Scientist: The target is a putative endonuclease from Flavobacteriaceae, possibly one domain of it: MFFVYILFSKKLNRYYIGFTSNLSQRLDFHHNDTQSRKFTYKAEDWILHFTLECKSKEQAMAIEKHIKAMKSKTYIQNLVKYPEIKHKLLSKYNV

The starting minibinder is: QIIDDEDDFKEILSQLRRYLRRAARYLRRNGFDISDVDFSSLSPDEIIFYLIRFQRLLRRLEQ

Folding the sequences together gives this model.
């Protein structure tokens, strides 16, 4: 399973764009009870802004390169605002 | 404004490891069976996979 991801820093007003390689991840989390307290620790700065699941490393690499080449904060914001862009990217870079 | 410097990425990962360590402790206290994970030994890809997964779990607890 491969992802294109984007991290955002509000303090720096900057984005980091990357992709992951496919790791066999068997994350088997068992939940017995729901507790009442909310998780209050905030990330120090960098947060996850966007993810896109890709079928291959090649698809993830191609989409990552495309997003980087746009060099556009508006485009990166639109990736979250307009979900149809995800489908368009997956279709265009169907490798 | 768009970062792809390797030194900046190392600092990003350091921050994410600290965040994930605390998120893992919180999730364990809330009944998730999460083994003790040494986030300092995880690859960058593994850190990102844990970040995605943990944020999904945290969202569920906030329901």

Colleague: The structures and effects we discuss come from a computational model, so they are plausible predictions that no measurement has verified.

Scientist: What does Ser35Arg do, in the loop between the binder's helices?

Colleague: It is predicted to be harmful. Ser35 has no lasting contact with the target, yet the mutant cannot be placed reliably. The contacts don't explain why, and the starting design remains the baseline.

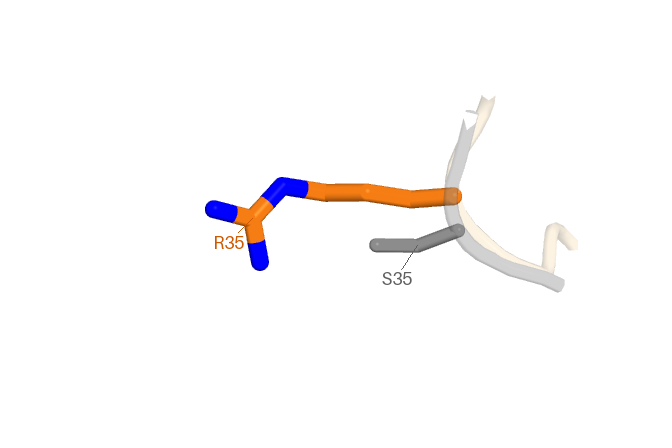
Ser35Arg overlaid on the earlier pose, with old side chains gray, new ones orange and target residues blue, though none is near enough to appear here. The close-ups each come from a single predicted structure, whose polar contacts are dashed; the description keeps to bonds found in a majority of the models.

Scientist: How about Tyr19Val and Tyr26Ser in the first helix, with Ile48Arg and Leu51Met in the second?

Colleague: Computed binding goes down sharply, and the pose becomes uncertain. In the baseline, Tyr19 rests on the target's Tyr41 and Ala43, Tyr26 on its Phe39, Ile48 on its Tyr5 and Thr20, and Leu51 on its Leu48. Removing rings and putting a charge against uncharged surface could both hurt, but their effects can't be separated.

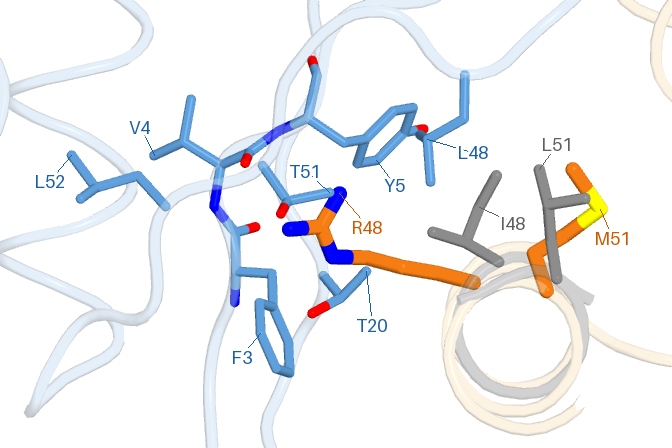
Ile48Arg and Leu51Met overlaid on the earlier pose, near the target's Tyr5, Thr20 and Leu48.

Scientist: And Phe49Gln with Phe54Tyr, both in the second helix?

Colleague: The pair is predicted to be harmful, leaving no dependable pose. Phe49 lies against the target's Phe3, Thr20, Leu23 and Gln25, and Phe54 against its Phe29. Both substitutions add polarity at largely greasy contacts, though either might be responsible.

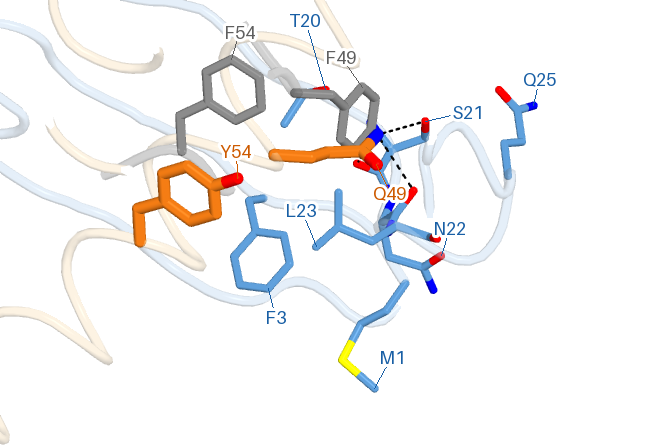
Phe49Gln and Phe54Tyr, with target residues including Phe3, Thr20 and Leu23.

Scientist: What about Phe9Asn in the first helix, Ser43Gly in the connecting loop, and Leu57Phe and Leu58Arg in the second helix?

Colleague: Together they are predicted to be very harmful, and the model cannot settle on a placement. Phe9 normally meets the target's Tyr16, and Leu57 its Phe29, while Ser43 and Leu58 have no consistent partners. Replacing hydrophobic residues with polar ones might weaken the interface or the binder's own fold.

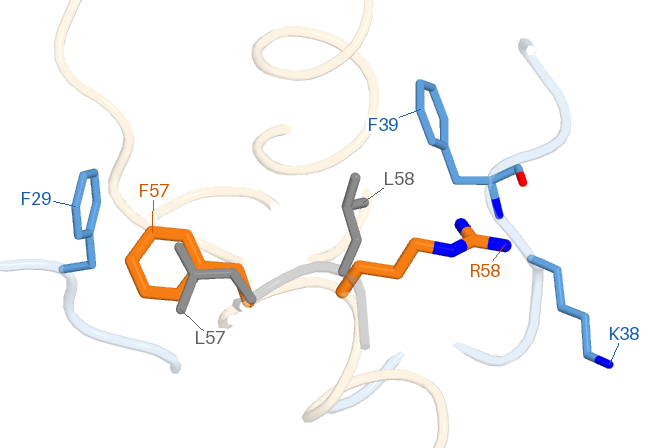
Leu58Arg and Leu57Phe overlaid on the earlier pose, beside the target's Phe29, Lys38 and Phe39.

Scientist: Suppose Ile12Gln in the first helix comes with Arg56Ile in the second.

Colleague: Computed binding goes down steeply, again without a trustworthy pose. Ile12 nestles against the target's Tyr16 and Trp46, whereas Arg56 makes no regular contact. A polar amide probably suits those rings poorly, but Ile12Gln is not tested alone.

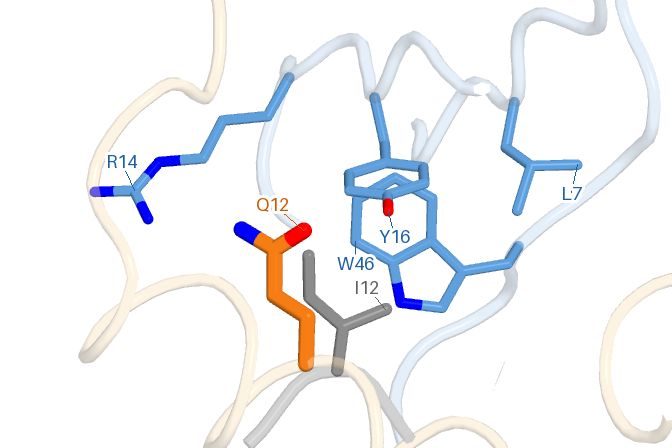
Ile12Gln beside the target's Leu7, Arg14, Tyr16 and Trp46.

Scientist: What happens with Tyr26Phe, in the first helix?

Colleague: This is predicted to be helpful, and the mutant becomes the baseline. Tyr26 touches the target's Phe39, and Phe26 keeps that contact while adding Arg37 and Lys38. Without its hydroxyl, the ring may fit better along the hydrocarbon stems of those side chains. The binder's Asn30 and Glu62 also reach that loop, although its Arg53 leaves the target's Phe29.

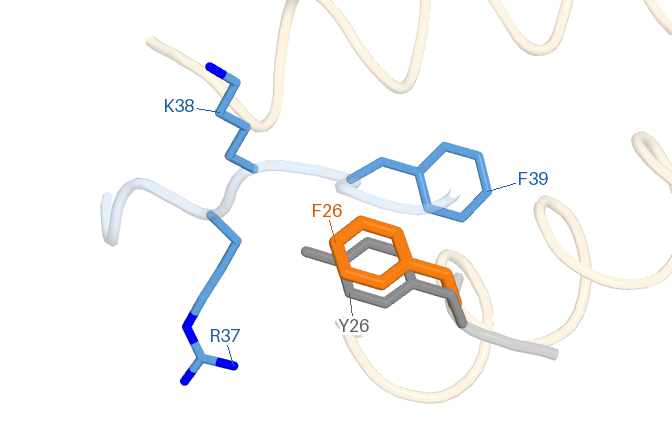
Tyr26Phe with the target's Arg37, Lys38 and Phe39.

Scientist: Take Ile2Met in the N-terminal tail, Phe32Tyr in the connecting loop, and Phe49Gln and Leu51Ala in the second helix.

Colleague: Computed binding goes up, so all four carry forward. Gln49 stays near the target's Phe3 and Leu23 and adds hydrogen bonds to its Thr20 and Met1 backbone. Tyr32 leans on the target's Phe29 and His31, where Phe32 only grazes the surface. Met2 gives up isoleucine's contacts with the target's Ile17, Lys71 and Ile76, and Ala51 scarcely reaches its Leu48. No substitution earns the credit alone, but Gln49 is evidently acceptable in this company.

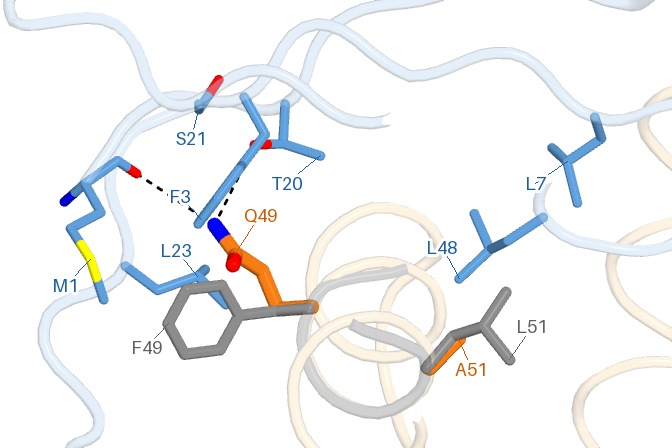
Phe49Gln and Leu51Ala near the target's Met1, Phe3, Thr20 and Leu48.

Scientist: And Ile34Leu, in the connecting loop?

Colleague: It is predicted to be harmful. Both isomers touch the target's Phe29, but the binder's Tyr19 loses the target's Ala43, and its Arg53 loses a hydrogen bond to the target's Leu27 backbone. The different branching may shift the loop and helices. Ile34 stays.

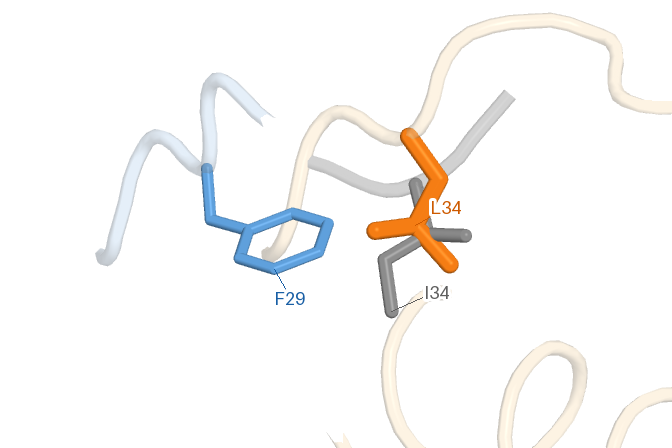
Ile34Leu beside the target's Phe29.

Scientist: Does Arg18Lys, in the first helix, make a difference?

Colleague: Computed binding goes down a long way, although lysine keeps the salt bridge to the target's Glu44. Elsewhere, the binder's Tyr19 leaves the target's Ala43, and its Gln49 loses the target's Phe3 and the hydrogen bond to Thr20. Arginine's broad, flat tip may hold a geometry that charge alone cannot, so Arg18 is retained.

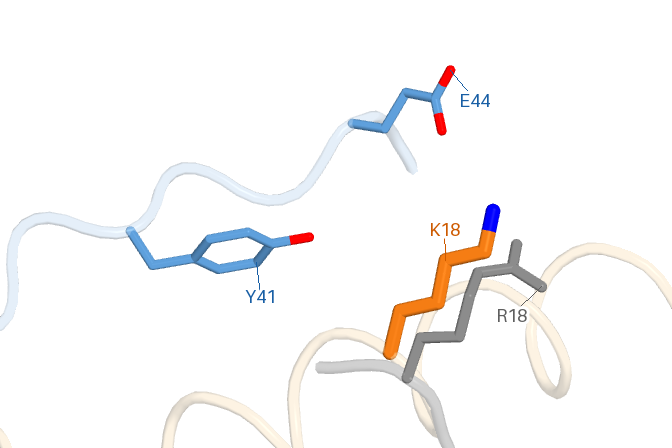
Arg18Lys with the target's Tyr41 and Glu44.

Scientist: What about Ala23Phe, further along that helix?

Colleague: That one is predicted to be very harmful. Either residue contacts the target's Phe39, but the larger ring probably forces a shift. Despite new contacts elsewhere, the binder's Asp4 loses its salt bridge to the target's Lys68, Asp8 leaves the target's Trp46, and Tyr19 leaves its Ala43. The baseline keeps alanine.

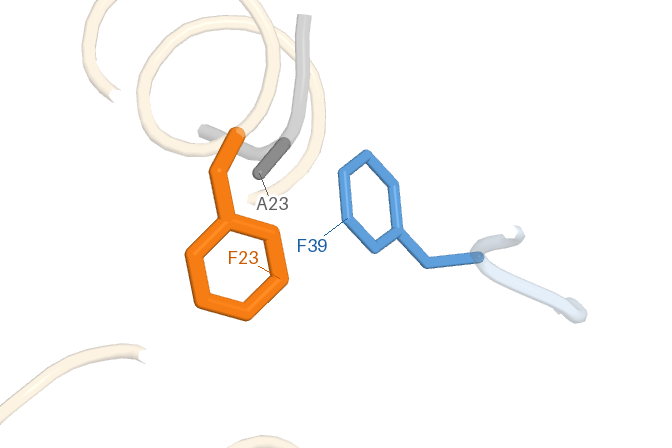
Ala23Phe beside the target's Phe39.

Scientist: How does Asp4Ala fare, in the tail?

Colleague: Computed binding goes up, giving a new baseline. Asp4 forms a salt bridge with the target's Lys68. Ala4 instead sits against the target's Tyr16 and Trp46 and makes a backbone hydrogen bond with its Tyr15, while the binder's Met2 reaches the target's Lys71 and Ser72. A small, neutral residue seems to let the tail lie along the target's strand, outweighing the lost charge pair.

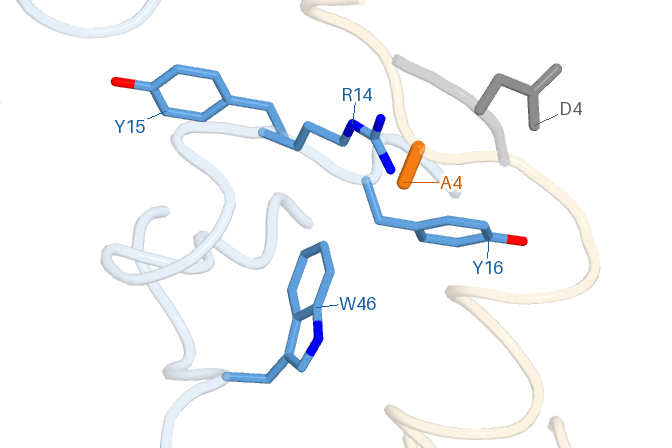
Asp4Ala, with the old binder overlaid on the new pose, near the target's Arg14, Tyr15, Tyr16 and Trp46.

Scientist: What does Ser35Arg do on this baseline?

Colleague: Here it is predicted to be harmless, with no real gain, so serine stays. Neither residue holds a contact with the target. The contrast with its earlier result suggests that the effect depends on the surrounding design.

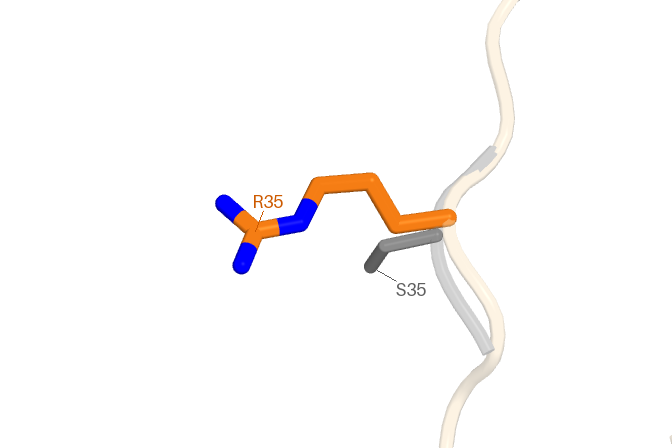
Ser35Arg, with no target residue near enough to be drawn.

Scientist: And Arg22Val in the first helix, with Asp33Arg in the connecting loop?

Colleague: The combination is predicted to be helpful and becomes the baseline. Val22 keeps arginine's contacts with the target's Phe39 and Tyr41, without the charge. Asp33 has a backbone hydrogen bond with the target's His30, whereas Arg33 makes one with Asp28 and lies against His30. The binder's Gly31 now bonds to that histidine's backbone, and its Arg53 to the target's Asn22 and Leu23, though its Ile34 leaves Phe29 on the target. Either substitution could drive the gain.

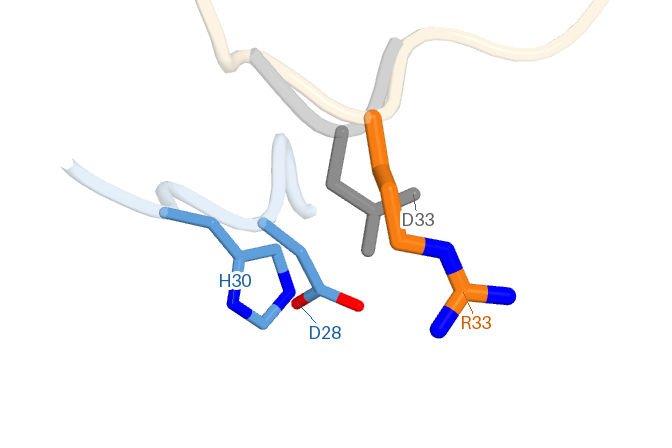
Asp33Arg with the target's Asp28 and His30.

Scientist: Consider Asp8Glu, Phe9Ala and Gln15Lys in the first helix, plus Ile52Val in the second.

Colleague: Computed binding goes down heavily. Lys15 gains a salt bridge to the target's Asp45 but forfeits glutamine's hydrogen bonds to the Asp45 and Trp46 backbone. Glu8 keeps the bridge to the target's Arg14 while leaving its Trp46. Ala9 and Val52 still touch the target's Tyr16 and Phe3, respectively, with smaller side chains. Lost hydrogen bonds and thinner packing may both contribute.

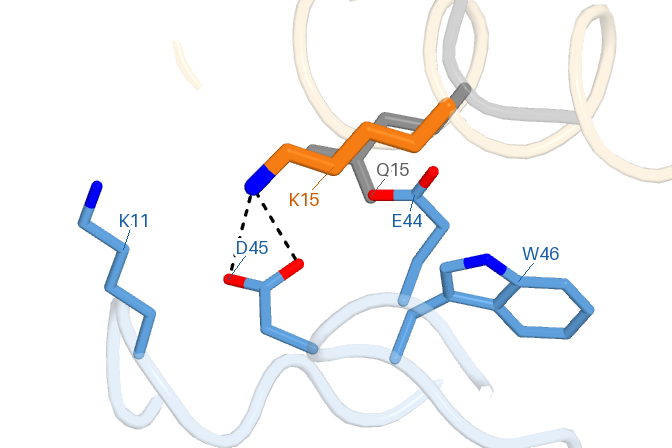
Gln15Lys with the target's Lys11, Glu44, Asp45 and Trp46.

Scientist: What about Met2Leu in the tail and Glu62Ala at the end of the second helix?

Colleague: Computed binding is essentially unchanged, and the baseline stands. Leu2, like methionine, touches the target's Lys71, Ser72 and Lys73 and bonds to its Tyr15 backbone. Ala62 loses the target's Lys38 but keeps the backbone bond with Arg37 and adds one to Ser36. Backbone bonds need no particular side chain, which may explain the tolerance.

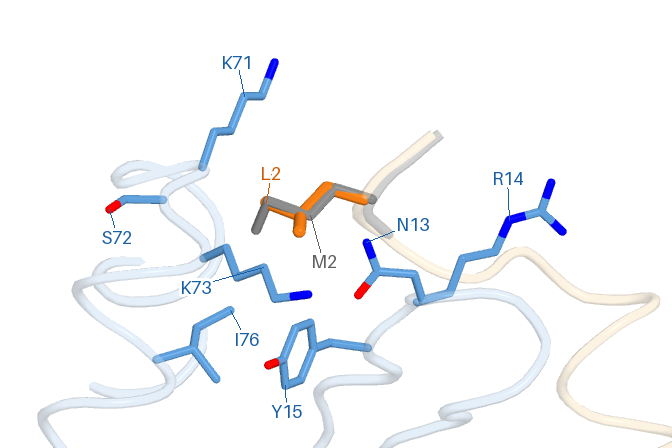
Met2Leu near the target's Tyr15, Lys71, Ser72 and Lys73.

Scientist: And Ala4Val in the tail, Ala23Val in the first helix, and Ile48Asn and Glu62Tyr in the second?

Colleague: This mutant is predicted to be severely harmful, and its placement is unresolved. Valines might crowd the target's Tyr16, Trp46 and Phe39, where the alanines fit. Asn48 removes a hydrophobic partner for the target's Tyr5 and Thr20, and Tyr62 puts a ring where glutamate meets its Lys38. The blame can't be apportioned.

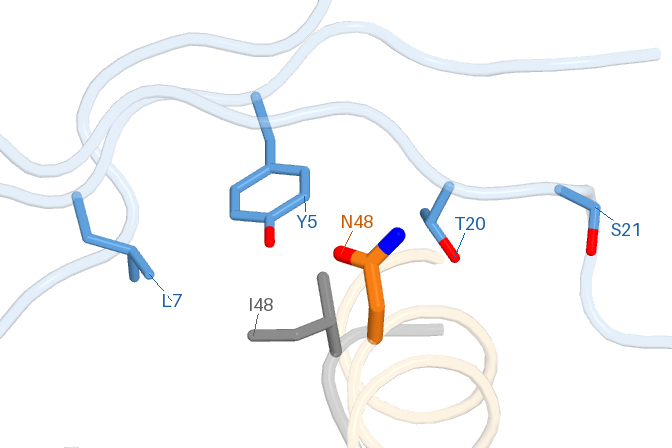
Ile48Asn overlaid on the earlier pose, near the target's Tyr5, Leu7, Thr20 and Ser21.

Scientist: Which design comes out best overall?

Colleague: The one carrying Ile2Met, Asp4Ala, Arg22Val, Tyr26Phe, Phe32Tyr, Asp33Arg, Phe49Gln and Leu51Ala. Its predicted binding is far better than at the start, and its interface is modelled confidently: QMIADEDDFKEILSQLRRYLRVAARFLRRNGYRISDVDFSSLSPDEIIQYAIRFQRLLRRLEQ

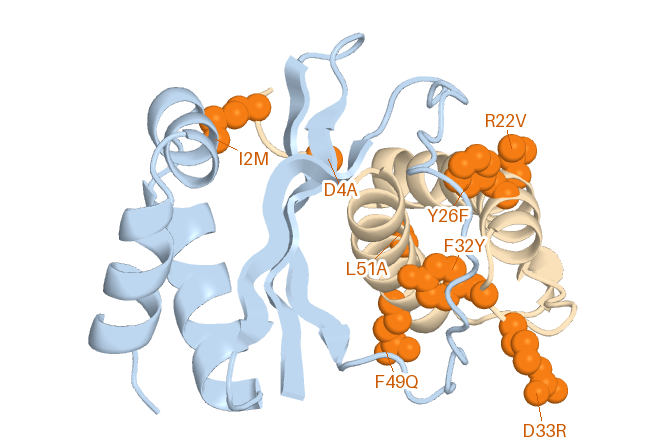
The final complex, with the target pale blue, the binder pale orange and side chains that differ from the start as orange spheres.

Scientist: So what does this target want from a binder?

Colleague: The predictions favor hydrophobic cover for its aromatic residues. The binder's Ala4, Phe9 and Ile12 cover the patch formed by Tyr16 and Trp46, and its Tyr19, Val22, Ala23 and Phe26 surround the target's Phe39. Single substitutions support alanine at 4 and 23, phenylalanine at 26, isoleucine at 34, and arginine at 18, facing the target's Glu44.

Grouped changes point, less firmly, to hydrophobic binder residues at 48 and 52, over the target's Tyr5 and Phe3, and to hydrogen-bonding glutamines at 15 and 49. The tail and connecting loop supply backbone pairing.

In the binder, the predictions argue against bulk at 23, aspartate at 4 and, tentatively, polar residues at 12 or 48. Even a conservative swap that keeps its own contact can disturb others across the interface.